The target is a Cupin type-2 domain-containing protein from Streptomycetaceae.

Target sequence: MWDGYACSVKCAWKTSAIPGTDGRQALTVVRGGPSVMPGTYKTAGFRSRQSQGMNQQPVPVNIADKLAQFSDLWSQKKIAQLNDYEIKLAKLKGEFVWHKHDETDELIMVVSGRLTLQLRDGEVTLGPGELFVVPQGVEHCPVADEETAILLFEPVGTANTGDAGGARTKAPEPLV

Starting minibinder: QPPDERFKALSVAEKKEFYRLLEENDPKGVMDFLEERGVTAREANRSIAESGSYRAAMEAVRAQ

Structure prediction before any mutation:
Amino acid sequence: MWDGYACSVKCAWKTSAIPGTDGRQALTVVRGGPSVMPGTYKTAGFRSRQSQGMNQQPVPVNIADKLAQFSDLWSQKKIAQLNDYEIKLAKLKGEFVWHKHDETDELIMVVSGRLTLQLRDGEVTLGPGELFVVPQGVEHCPVADEETAILLFEPVGTANTGDAGGARTKAPEPLV
Amino acid sequence: QPPDERFKALSVAEKKEFYRLLEENDPKGVMDFLEERGVTAREANRSIAESGSYRAAMEAVRAQ
């Protein structure tokens, strides 16, 4: 059964960011340097976490931790957004069906396992740390002979067909 | 119906639902739909191949 996904605007998933506590004060917009120090440099403003609907401070996303949160196959789970592109995780096993995205390119990266993308004129096999950009309009069929975790990067509202994105596409389930 | 023809044997309404789910970018819905009907993705892919392309297969069903 579907896990249920919010048919809400694309920003709603940001309510889940701060691990352990959910503070909004004192934490400002950007984590300046290349990493966020745990717990200390943004402290005084943590009002315990009144649970607001939105988390206003971005935090690093650990892909392995997000993958540990679910086990269902073929479900796309949103973990971040960059401009109008979603970053999603999914776990695959078996053969999917041929499809394409007429208006958008799709980046697929293998995190663990092995993915074969069948194309009309050949195939591409990806192992961990490898990525491939499927160009718009290119028909493809993913096949995973073993459980494979992937990262997807594609525009919000990407449809699998040529008709349209937007209102007819299923929003990915956010991980919280 | 023969097991290797089960996708072709789906009703028009079922085929429309399959392509609707696929159009939504909902791979779990697609795979659940097939599993509930005892149809494999390979069987669906064979039917799509007979239409020549994904778009041709989808449009042929929509026209019905």

Every structure and binding effect here is a computer prediction, not a measurement.

## Round 1

P27F/M31L changes binder Pro27 and Met31, which both rest on target Trp74 and Phe96, with Pro27 also meeting target Gln76. Does predicted binding rise?

No, it falls sharply. Both replacements keep those partners and Phe27 reaches target Leu92 and Leu152, but the binder shifts. The ring may be too bulky for proline's niche.

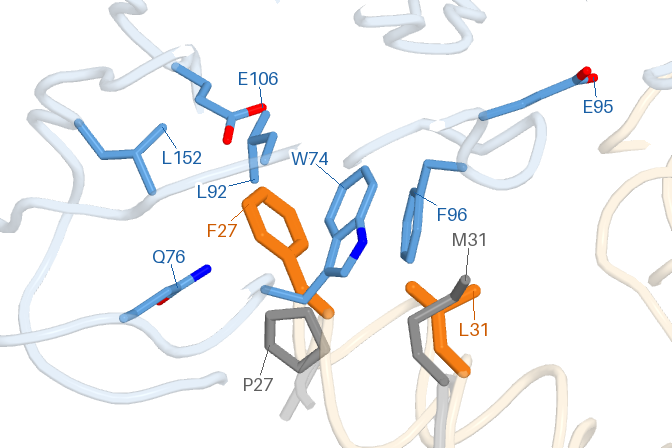
P27F/M31L near target Trp74, Gln76 and Phe96, with old side chains gray, new ones orange and target residues blue. Here and below, any dashes link polar atoms that lie close in one sampled model; the text counts only contacts that most of the models share.

## Round 2

Binder Leu22 touches target Phe96, Val97 and Asn160, while Tyr54 lies along target Trp98 through Lys100 and hydrogen-bonds to Glu139 and Asn160. Would L22F/Y54H mature affinity?

No, it erodes predicted affinity. Phe22 trades target Phe96 for His99, and His54 only grazes the surface. The smaller ring may cover too little, though either mutation could be responsible.

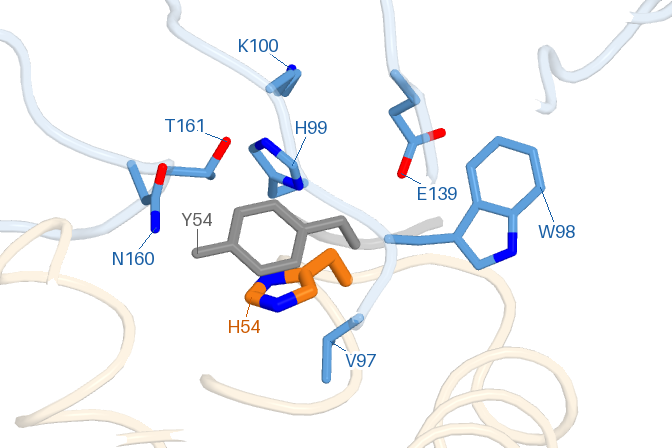
Y54H beside target Trp98, His99, Lys100 and Glu139.

## Round 3

G29Y/Y54F enlarges binder Gly29, which has no lasting contact, and removes the hydroxyl from the extensively packed Tyr54. True or false: this binds less well than the starting design?

True, modelled binding weakens. Tyr29 hydrogen-bonds to target Lys170, but Phe54 loses tyrosine's hydrogen bonds and touches only target Thr161 and Gly162. The hydroxyl may help seat the ring.

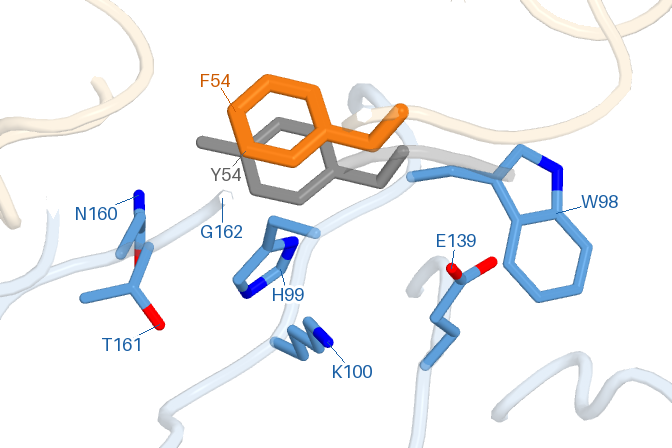
Y54F with target Glu139, Asn160, Thr161 and Gly162.

## Round 4

L22V/M58R shortens binder Leu22, beside target Phe96, Val97 and Asn160, and replaces binder Met58, which leans on target Thr161. Does binding rise?

Yes, it is predicted to rise, and both mutations carry forward. Val22 meets target His99, while Arg58 sits near the similarly charged target Lys100. Binder Val30, Ile48 and Arg55 gain contacts with target Val97, Trp98 and Glu139, respectively, so a closer overall fit may explain the gain.

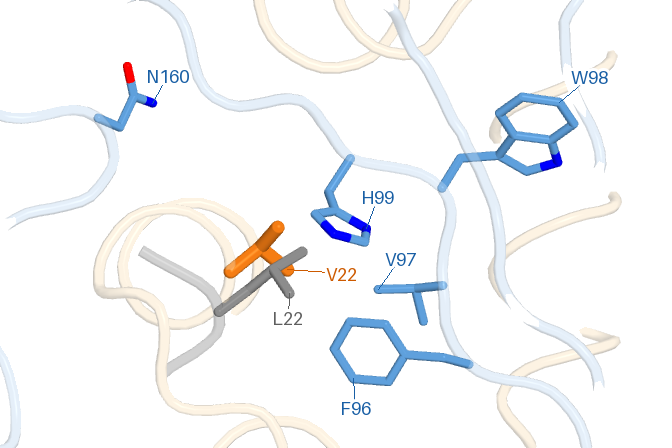
L22V alongside target Phe96 through His99 and Asn160.

## Round 5

Binder Val30 nestles against target Phe96 and Val97, and Ser53 brushes target Arg120 and Glu139. Would V30W/S53I count as affinity-maturing?

No, computed affinity erodes badly. No reliable bound arrangement emerges, so the new contacts are unknown. Tryptophan may overfill the space that valine occupies.

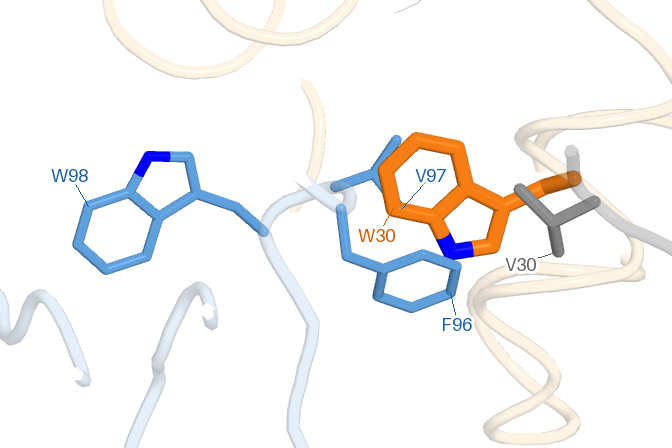
V30W laid onto the earlier pose, with target Phe96, Val97 and Trp98.

## Round 6

E23H/G52K alters binder Glu23, now without a steady partner, and Gly52, which skims target Arg120. True or false: binding falls short of the best design so far?

True, predicted binding is weaker. His23 touches target Gly162 and Ala164, and Lys52 forms a salt bridge with target Glu139 but approaches the positive Arg120. Binder Ile48 and Tyr54 lose their packing against target Trp98, which may outweigh the additions.

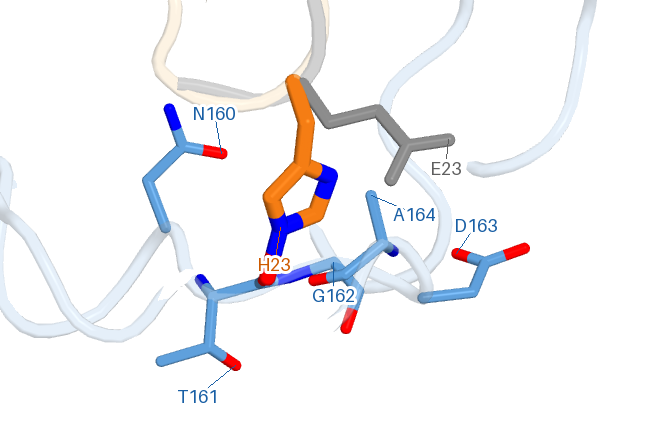
E23H near target Asn160 through Ala164.

## Round 7

Binder Asp26 just reaches target Lys170, while Arg42 forms a salt bridge with target Glu95. Does binding rise after D26Y/R42H?

No, it drops steeply in the prediction, and the binder's placement becomes uncertain. Histidine, shorter and mostly neutral, probably replaces arginine poorly, though Tyr26 may contribute.

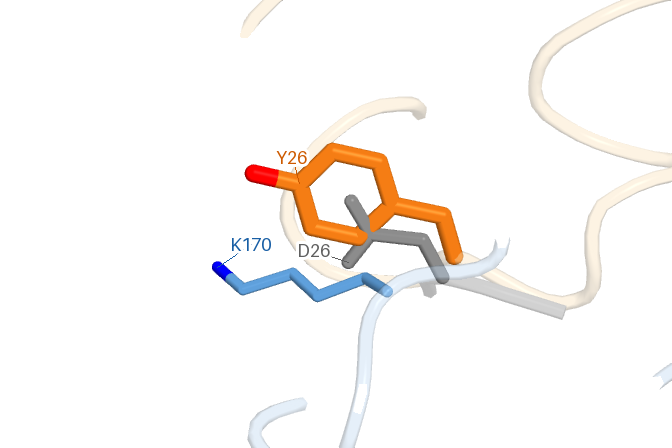
D26Y superimposed on the earlier pose, beside target Lys170.

## Round 8

Binder Asn45 hydrogen-bonds to target Glu95 and the backbone of Phe96 and Trp98. Binder Tyr54 covers target Trp98 through Lys100 and Glu139. Would N45R/Y54K mature affinity?

No, expected affinity suffers greatly, with no trustworthy pose to inspect. Arginine is plausibly too long to reproduce asparagine's hydrogen bonds, and lysine lacks tyrosine's flat face.

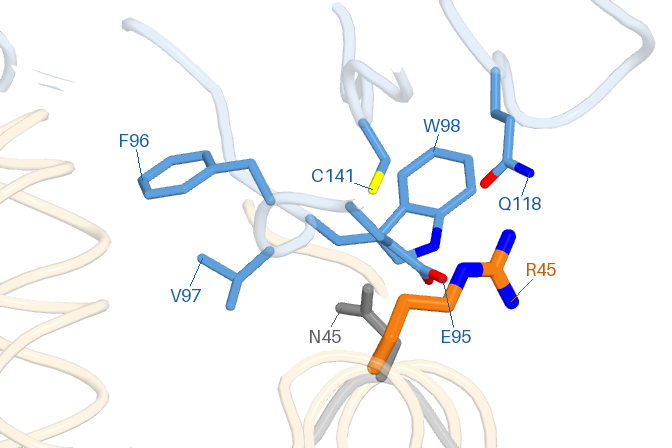
N45R placed on the earlier pose, with target Glu95 through Trp98.

## Round 9

M31V/A41Y changes binder Met31, against target Trp74 and Phe96, and binder Ala41, also against Phe96. True or false: the binder now holds less well?

True, computed binding is far weaker, and no dependable pose is found. Valine may fall short of the target's rings, tyrosine may crowd them, or both.

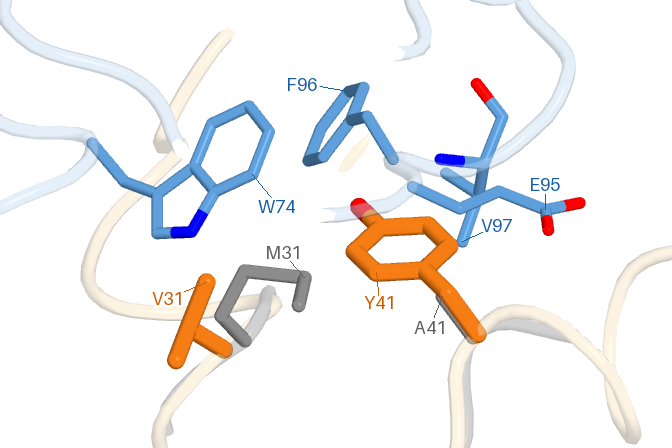
M31V/A41Y overlaid on the earlier pose, near target Trp74 and Phe96.

## Round 10

Binder Glu24 grazes target Arg168 and Thr169. Binder Arg55 presses against target Lys100 and bonds through its backbone to Glu139. Does binding rise after E24L/R55Q?

Yes, predicted binding rises, and both mutations join the best design so far. Leu24 rests on target Ala167, Gln55 keeps the backbone bond and hydrogen-bonds to target Lys100, and binder Gly52 gains a bond to target Arg120. Replacing charge repulsion with a hydrogen bond likely helps, although neither mutation is tested alone.

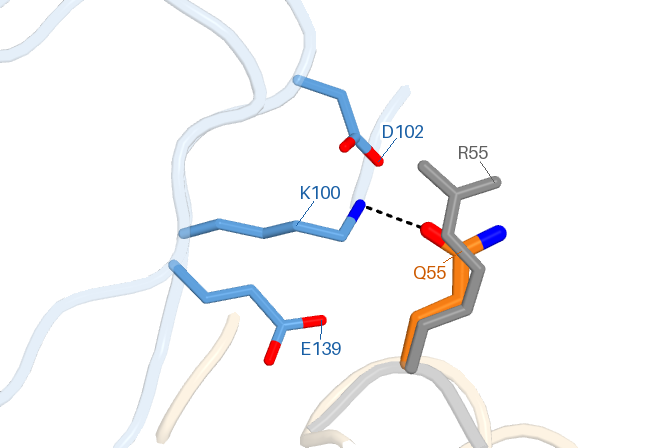
R55Q with target Lys100, Asp102 and Glu139.

## Round 11

Binder Ala41 touches target Phe96, and Ile48 lies against target Trp98. Would A41P/I48R be an affinity-maturing change?

No, modelled affinity erodes severely. Pro41 keeps its partner and adds target Glu95, but Arg48 finds no lasting contact. Lost hydrophobic packing is a possible cause.

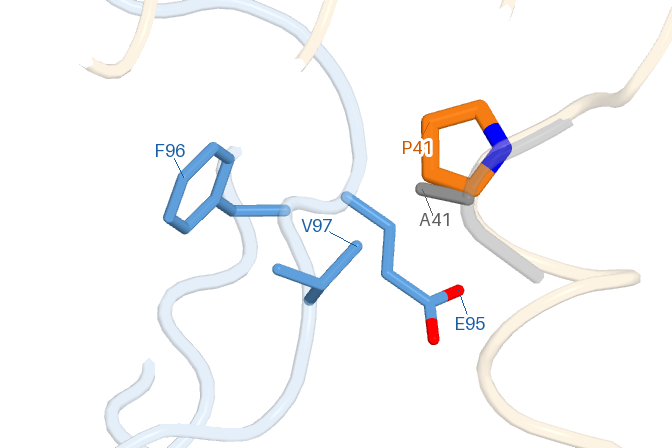
A41P beside target Glu95, Phe96 and Val97.

## Round 12

D4A/I48R changes binder Asp4, which has no steady target contact, along with Ile48 on target Trp98. True or false: this trails the best design so far?

True, predicted binding is much poorer. Arg48 now touches target Trp98 and hydrogen-bonds to its backbone, but the binder moves and Gly52 loses its bond to target Arg120. Merely reaching the tryptophan seems insufficient.

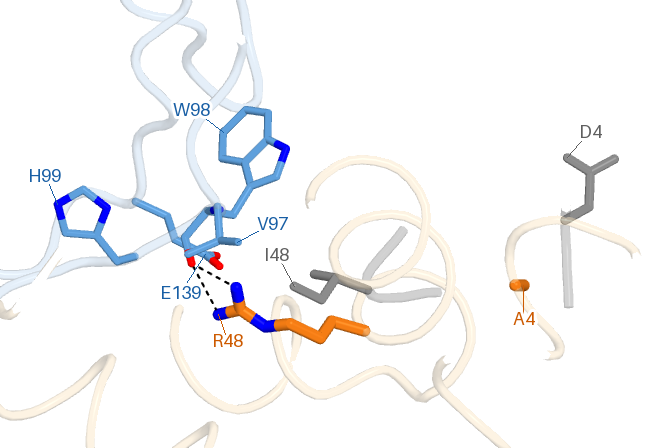
D4A/I48R, with target Val97, Trp98, His99 and Glu139.

## Round 13

V12L/I48R pairs a conservative swap at binder Val12, also without a steady contact, with the same replacement beside target Trp98. Does binding rise?

No, computed binding again plunges. Arg48 meets target Trp98 but lies near the positive Arg120, which again loses its bond to binder Gly52. Across three pairings, a long, charged side chain appears to fit worse than compact, nonpolar isoleucine.

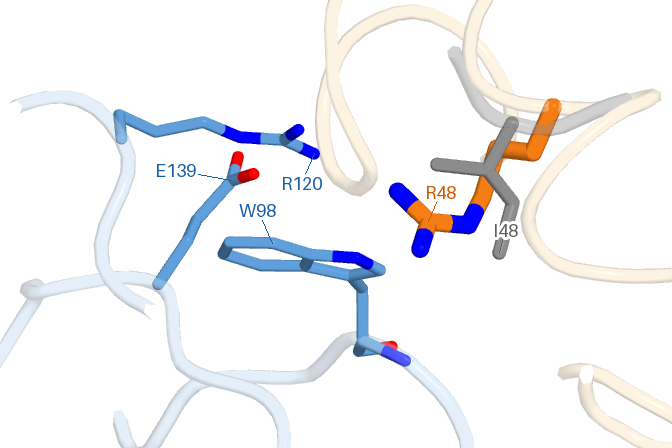
I48R among target Trp98, Arg120 and Glu139.

## Round 14

Binder Met31 contacts target Trp74 and Phe96, while Tyr54 spans target Trp98 through Lys100 and Glu139. Would M31Q/Y54E mature affinity?

No, predicted affinity declines greatly. Gln31 keeps both partners and bonds to the backbone of target Glu95. Glu54 loses target His99 and Lys100 and brings negative charge near Glu139. Reduced packing and repulsion probably hurt, as may a polar amide against the rings.

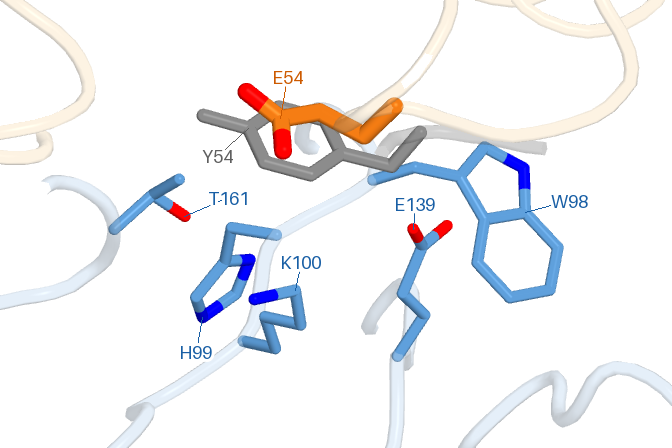
Y54E facing target Trp98, His99, Lys100 and Glu139.

## Round 15

V22R/V30F enlarges binder Val22, on target His99, and Val30, on target Phe96 and Val97. True or false: binding no longer matches the best design so far?

True, it is expected to weaken. Arg22 reaches target Val97, Thr161 and the Trp98 backbone, and Phe30 retains valine's partners. However, the binder shifts and its Asn25 loses a hydrogen bond to target Glu154, suggesting that the added bulk disturbs the fit.

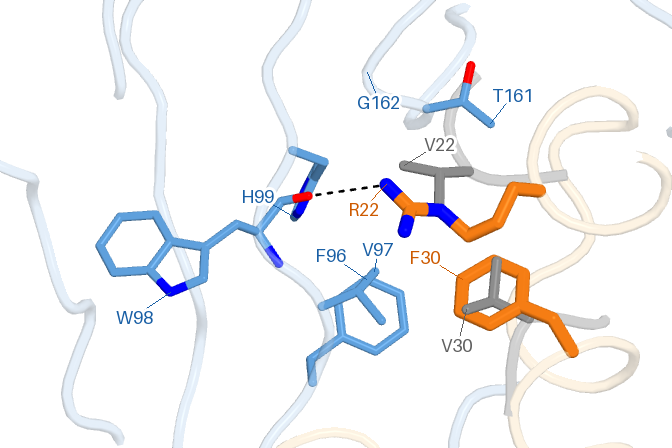
V22R/V30F near target Phe96 through His99 and Thr161.

## Round 16

D4A/A41P combines mutations at binder Asp4, without a steady partner, and Ala41, against target Phe96. Does binding rise?

No, predicted binding stays about flat, and the pair is not kept. Ala4 makes no lasting contact, and Pro41 touches target Glu95 instead. Since this pair is tolerated, I48R is the likely cause of the losses in rounds 11 and 12.

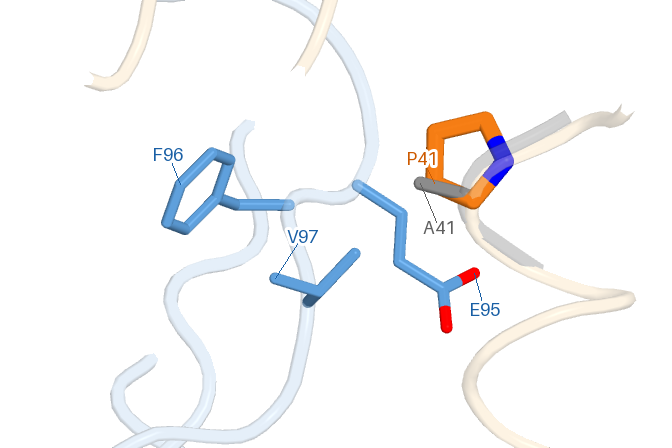
A41P next to target Glu95, Phe96 and Val97.

## What the predictions favor

The best design overall comes from round 10 and carries L22V/E24L/R55Q/M58R. It is predicted to bind far better than the start.

Final sequence: QPPDERFKALSVAEKKEFYRLVELNDPKGVMDFLEERGVTAREANRSIAESGSYQAAREAVRAQ

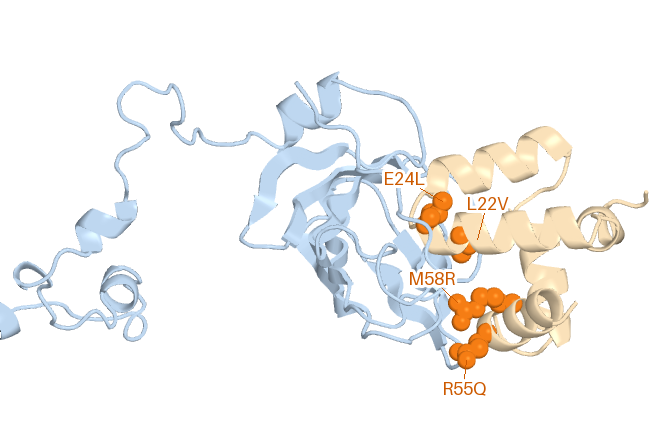
The final complex, with the target pale blue, the binder pale orange and mutated side chains as orange spheres.

The predictions favor modestly sized nonpolar side chains against target Trp74 and Phe96 through His99, supplied by binder Val22, Pro27, Val30, Met31, Ala41 and Ile48. Binder Tyr54 adds a broad aromatic contact, and every pair replacing it fares worse.

Polar binder residues complete the modelled interface: Asn25 bonds to target Gln76 and Glu154, Asn45 to the target backbone, and neutral Gln55 to target Lys100. Binder Arg42 and Arg58 form salt bridges with target Glu95 and Asp102, respectively.

Because mutations come in pairs, most single-position lessons remain tentative. The predictions argue against bulky residues at binder positions 22, 27, 30 and 41, against giving up Arg42, Asn45 or Tyr54, and most clearly against arginine in place of Ile48.